Fitting a nanobody to an aldolase/citrate lyase family protein

This site poses a problem of mixed chemistry: a binder must cover nonpolar side chains without stranding the charges and backbone groups among them. The target is an aldolase/citrate lyase family protein from Gammaproteobacteria, possibly a single domain of it, and the binder is a nanobody. All structures and outcomes here are computed predictions, untested by experiment.

Target sequence: MPGSDPRLLVKARTLPTDVVMIDLEDGVAPETRAATREAVARAVSEGGFGPREVVVRINALDTPYGADDLAAIAPAGPDAIVVP

Starting nanobody: QVQLVESGGGSVQAGGSLRLSCAASGSVSNIVLLGWFRQAPGKEREGVAALMTSDGKTYYANSVKGRFTVSLDNAKNTVYLQMNSLKPEDTALYYCAAWVLRPIAGGEYLIHNYWGQGTQVTVSA

Co-folded model of the target and the binder:
């Protein structure tokens, strides 16, 4: 799910699934990526996903966004981080 | 297969300085991010500073920006945290962390993290 929509982040906490994937790349407009990164980091660190695995897909490390994504998301403590 | 050993903690009066060290050993070639975290009693662990190994870009929490500096000695695989102008609210157990890139099927990668045991920093008024 794209991480740029706060309604989807709230909705993800209620989805009947074993895994929630939050995407910082696919479906996220370039101009919103910094704000999305911060909102997703906050949502992950706050929790509320219950027994679900939380996976965050960041932008590639060779892009202008990837290093900043990793630096914000890794400390928030998702169960996994995927890098394209 | 990465081991992290912190050192350099101790007690200091407010306004003082300390330098923490974190020596990384083992399979260190795939570390992509090195960071410092801290946890004060009764509080959640928070990120303090981090360094990207590829280009040396640094990141800081707002509460420490301008006072703390993270740096890396590649020859020694050691990351440092220089802490200046210390305040009582900086009192915490400080942890080193490393994030390691691991390839998986489909040309993607997973990030795996390692933590040290922590070193205590105490800042008295």

Residues are numbered sequentially along each chain, not by an antibody convention. At the start, the binder's CDR3 loop pairs backbone to backbone with the target strand carrying Ile81 and Val83, while CDR1 and CDR2 lie against the region around target Leu70. Each round makes a replacement in the working design, the best nanobody so far.

1. What is the expected effect of p.Ile111Trp, in CDR3, on binding? It is expected to enhance it, and the variant becomes the working design. Tryptophan keeps isoleucine's backbone hydrogen bond with target Ile81 and its packing against Leu70, Ile81 and Val83, and also reaches Leu61. The larger ring probably fills this nonpolar patch better. The pose also shifts: the binder's framework gains contacts with target Glu46, Pro75 and Gly77, while CDR1 and CDR2 lose some, including binder Lys57's salt bridge to target Asp68.

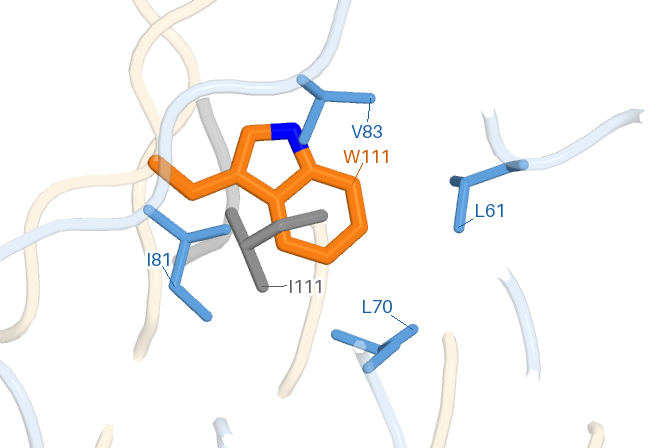
The p.Ile111Trp replacement beside target Leu61, Leu70, Ile81 and Val83, with the old side chain gray, the new one orange and target residues blue. These views use one predicted model apiece and draw its polar contacts as dashes; the description keeps to bonds found in a majority of the models.

2. Is p.His112Tyr, in CDR3, a predicted improvement or a regression? Neither; it performs on par and is not kept. Histidine only grazes target Glu53, Asp79 and Ala80, whereas tyrosine rests against Glu53 and hydrogen-bonds to it. The new bond may merely repay the cost of taking those polar groups out of water.

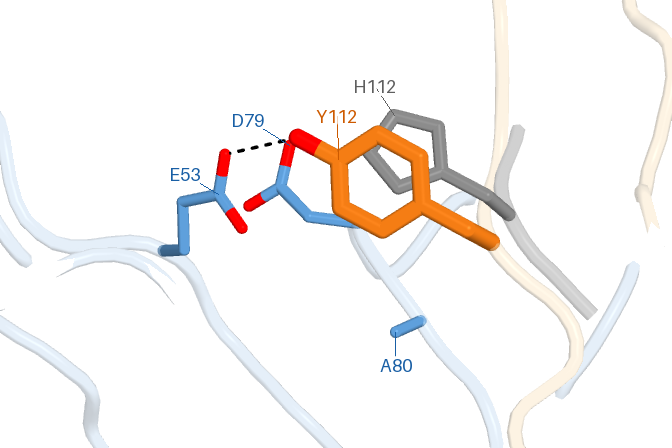
The p.His112Tyr replacement with target Glu53, Asp79 and Ala80.

3. Does p.Tyr109Asp, in CDR3, lose predicted affinity? No, it gains affinity in the model and is carried forward. Both residues make the same backbone hydrogen bond with target Val83, so the contacts do not explain the gain. A smaller polar side chain may simply suit a position that binds through its backbone.

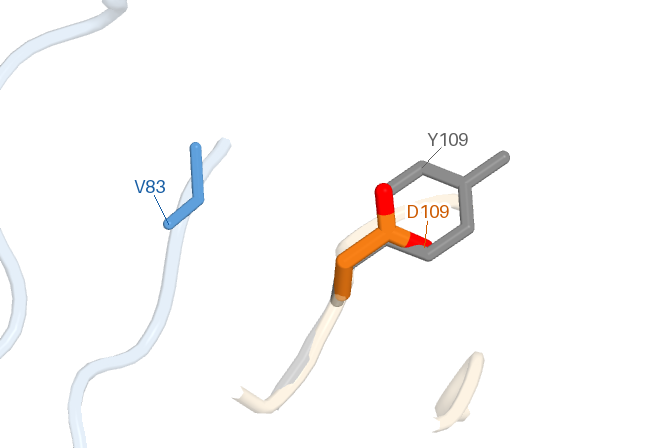
The p.Tyr109Asp replacement with target Val83.

4. How is p.Asp55Thr, in CDR2, expected to affect binding? It is expected to have essentially no effect, so aspartate stays. Neither residue holds a steady contact with the target, which probably explains why removing the charge matters so little.

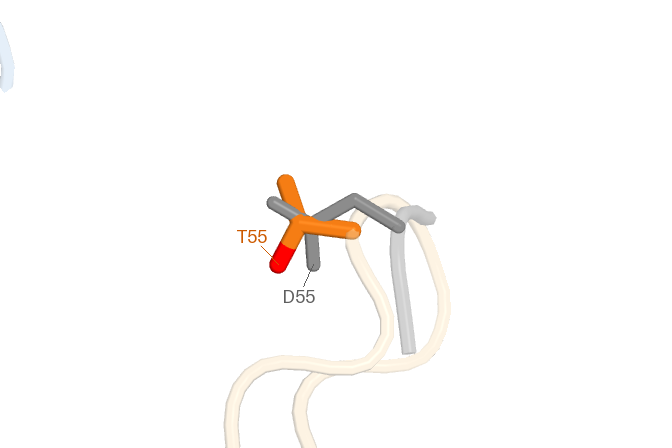
The p.Asp55Thr replacement, with no target residue near enough to draw.

5. Does the model rate p.Glu108Asn, in CDR3, an improvement or a regression? A regression, and it is dropped. Glutamate forms a salt bridge with target Arg57 and packs against Val82 and Pro84. The shorter, neutral asparagine keeps only the Val82 contact, suggesting that charge, reach or both matter here.

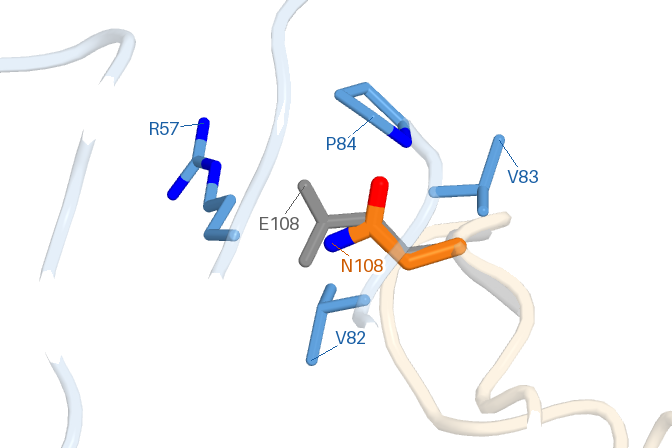
The p.Glu108Asn replacement with target Arg57, Val82, Val83 and Pro84.

6. Does p.His112Phe cost predicted affinity? Yes, modelled affinity is lost, and histidine stays. The light contacts with target Glu53, Asp79 and Ala80 give way to packing against Leu15, and binder Ile104 loses touch with target Val82. Unlike histidine and tyrosine, phenylalanine has no polar group to offer Glu53, which may be why it fares worse.

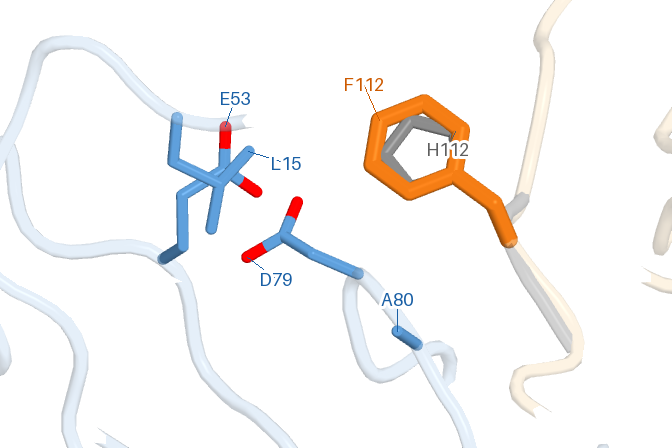
The p.His112Phe replacement with target Leu15, Glu53, Asp79 and Ala80, the old binder laid onto the new pose.

7. What should p.Glu108Leu do to binding? It is expected to diminish it greatly and is discarded. Leucine preserves the packing against target Val82 and Pro84 but cannot form the salt bridge with Arg57, and binder Ile104 again leaves Val82. Together with round 5, this points to the negative charge as glutamate's main contribution.

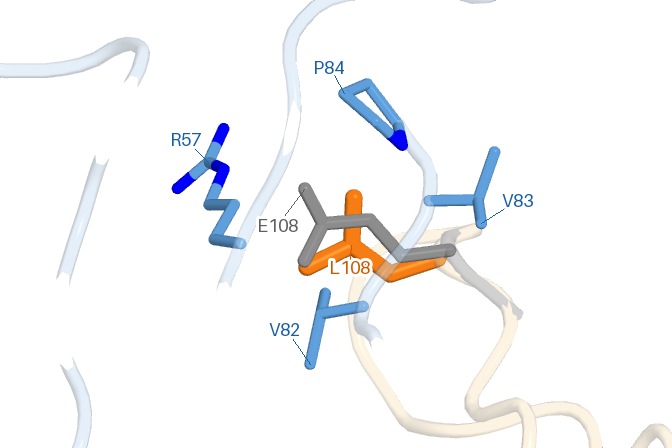
The p.Glu108Leu replacement with target Arg57, Val82, Val83 and Pro84.

8. For predicted binding, is p.Leu110Tyr, in CDR3, a step forward or back? A step back, so leucine remains. Leucine packs against target Ala80; tyrosine adds Val55, Val82 and a hydrogen bond to Glu53. However, binder Ile104 loses target Val82, and binder Glu44 loses target Ser45. The bulky ring may win its contacts by disturbing the fit elsewhere.

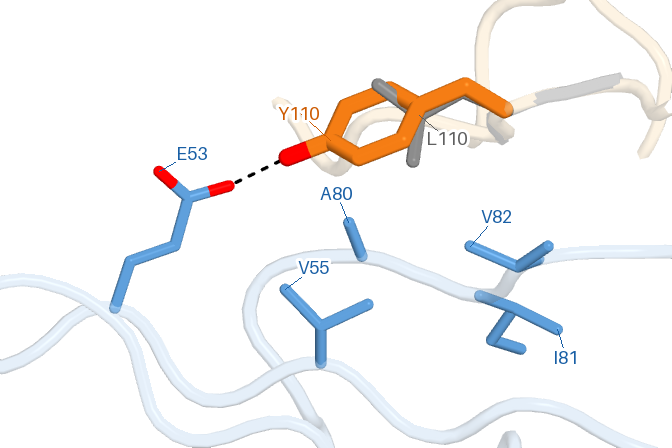
The p.Leu110Tyr replacement with target Glu53, Val55, Ala80, Ile81 and Val82.

9. Does p.Asn113Asp, in CDR3, lose affinity in the model? Yes, predicted affinity falls sharply, and the replacement is rejected. Asparagine hydrogen-bonds to the backbone of target Pro78, packs against Asp79 and pairs with that residue's backbone. The variant yields no reliable pose, so its contacts are unknown, but repulsion from target Asp79 is a plausible cause.

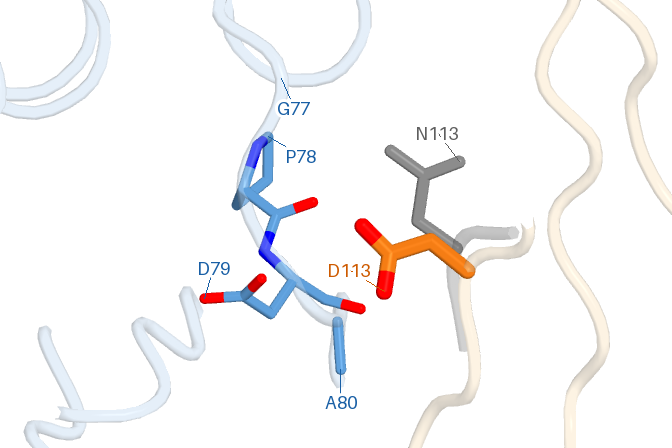
The p.Asn113Asp replacement with target Gly77, Pro78, Asp79 and Ala80, the variant laid onto the earlier design's pose.

10. What effect on binding is expected of p.Leu110Asp? A severe weakening is expected, and the working design stands. The model cannot place this variant with confidence. Leucine's spot against target Ala80 is largely nonpolar, so putting a carboxylate there probably costs hydration with little in return.

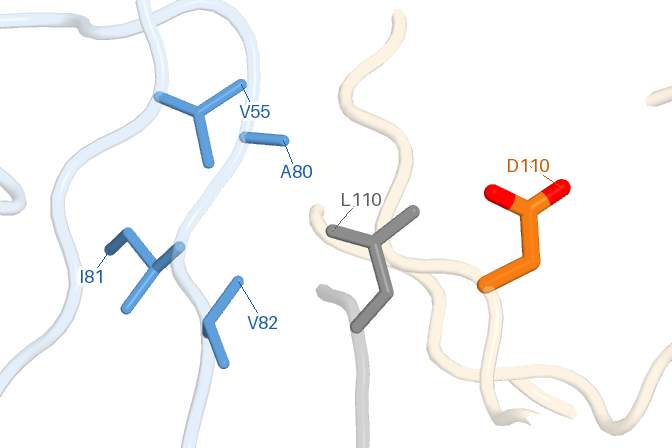
The p.Leu110Asp replacement with target Val55, Ala80, Ile81 and Val82, the variant laid onto the earlier design's pose.

11. Is p.Ile104Glu, in CDR3, a computed improvement or a regression? A large regression, and it is set aside. Isoleucine packs against target Val82, while glutamate finds no lasting partner. A charged side chain probably favors water over the valine, leaving that nonpolar contact unmade.

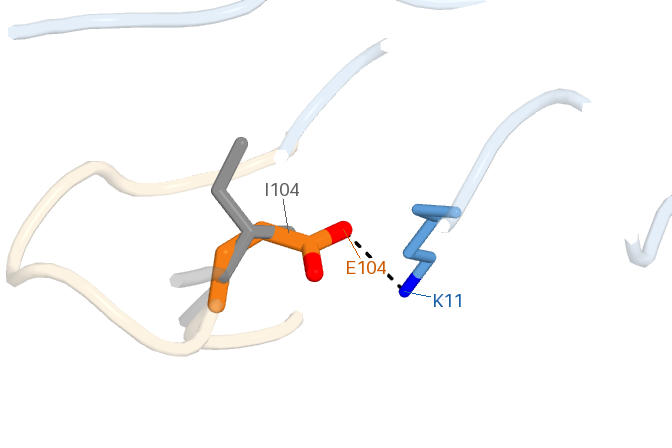
The p.Ile104Glu replacement with target Lys11, the old binder laid onto the new pose.

12. Does p.Asp109Asn give up predicted affinity? No, modelled affinity is about the same, and aspartate is retained. The backbone hydrogen bond with target Val83 persists. Since the neutral amide does as well, the gain in round 3 probably owes more to replacing tyrosine with a small polar residue than to adding charge.

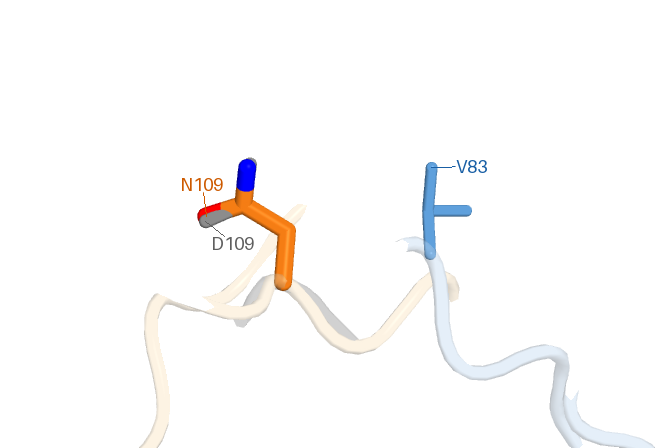
The p.Asp109Asn replacement with target Val83.

13. What is p.Asn113Ile expected to do to binding? It is expected to enhance it, and the variant becomes the working design. Isoleucine keeps the backbone pairing and packing with target Asp79 but gives up the hydrogen bond to Pro78, and binder Trp115 loses contact with target Gly77. The contacts alone do not explain the gain. Isoleucine's branched side chain may favor the extended backbone that pairing needs, without the charge introduced in round 9.

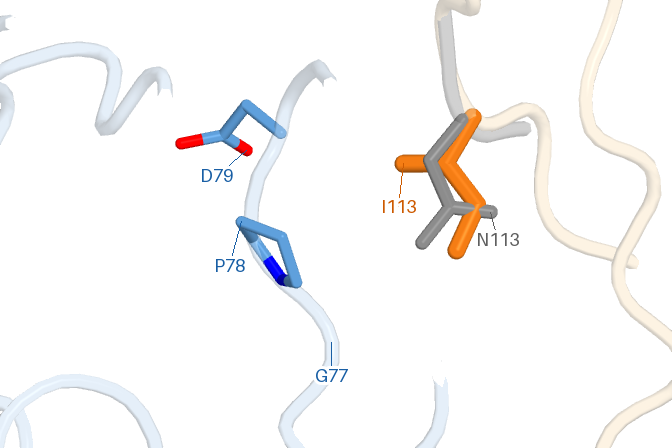
The p.Asn113Ile replacement with target Gly77, Pro78 and Asp79.

14. Is p.Leu33Phe, in CDR1, modelled as an improvement or a regression? A regression, so it is not adopted. Leucine only brushes target Ala74, whereas phenylalanine packs against it. The closer contact does not account for the loss, though the rigid ring may be awkward to accommodate.

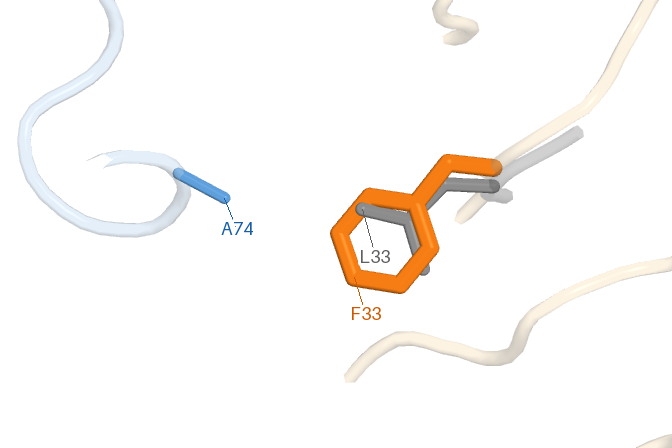
The p.Leu33Phe replacement with target Ala74.

15. Does p.Leu101Ile, in CDR3, lose computed affinity? No, predicted affinity is preserved, and leucine stays. This position touches target Val83 in the starting design, but by now neither isomer makes a steady contact, so the different branching probably has little to act on.

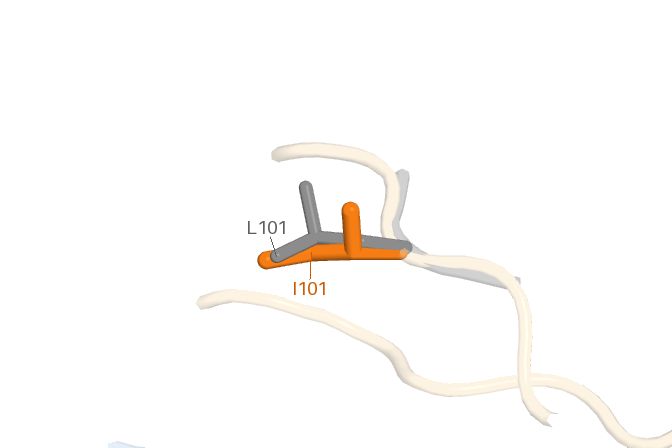
The p.Leu101Ile replacement, with no target residue near enough to draw.

16. How should p.Leu110Ile affect binding? It is expected to make no real difference, and the working design is unchanged. Isoleucine keeps the packing against target Ala80 and adds Val82. Set beside tyrosine and aspartate, this suggests that the position suits a medium-sized aliphatic side chain of either shape.

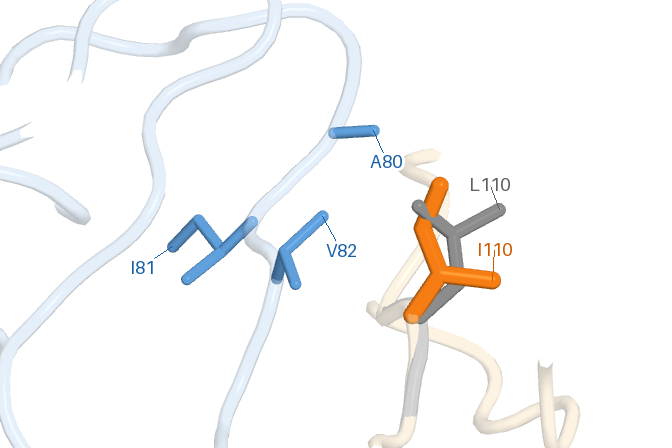
The p.Leu110Ile replacement with target Ala80, Ile81 and Val82.

The best design overall is p.Tyr109Asp/p.Ile111Trp/p.Asn113Ile. It is predicted to bind far better than the starting nanobody, and its interface is modelled with confidence.

Final nanobody: QVQLVESGGGSVQAGGSLRLSCAASGSVSNIVLLGWFRQAPGKEREGVAALMTSDGKTYYANSVKGRFTVSLDNAKNTVYLQMNSLKPEDTALYYCAAWVLRPIAGGEDLWHIYWGQGTQVTVSA

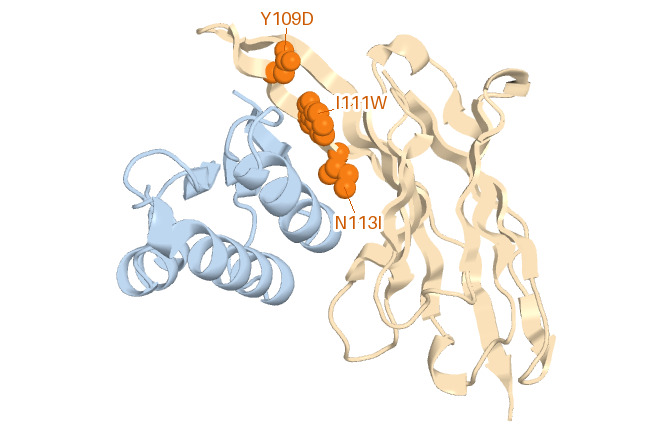
The whole final complex, with the target pale blue, the binder pale orange and the side chains that differ from the start as orange spheres.

What does this target want from a binder? The predictions favor a CDR3 whose positions 109, 111 and 113 pair backbone to backbone with target Val83, Ile81 and Asp79. They favor a small polar residue at 109, tryptophan at 111 against target Leu61, Leu70 and Val83, and isoleucine at 113. Binder Glu108 supplies the charge for target Arg57, Ile104 covers target Val82, and leucine or isoleucine suits 110. Position 112 prefers a ring that can hydrogen-bond to target Glu53, as histidine does in the final model. Binder Trp99 and framework residues Phe37, Glu44 and Gly47 complete the interface, though none is varied here.

The predictions disfavor acidic side chains at binder positions 104, 110 and 113, neutral ones at 108, tyrosine at 110, and phenylalanine at 33 or 112. Extra contacts alone are a poor guide to predicted affinity, especially when a bulky ring makes them.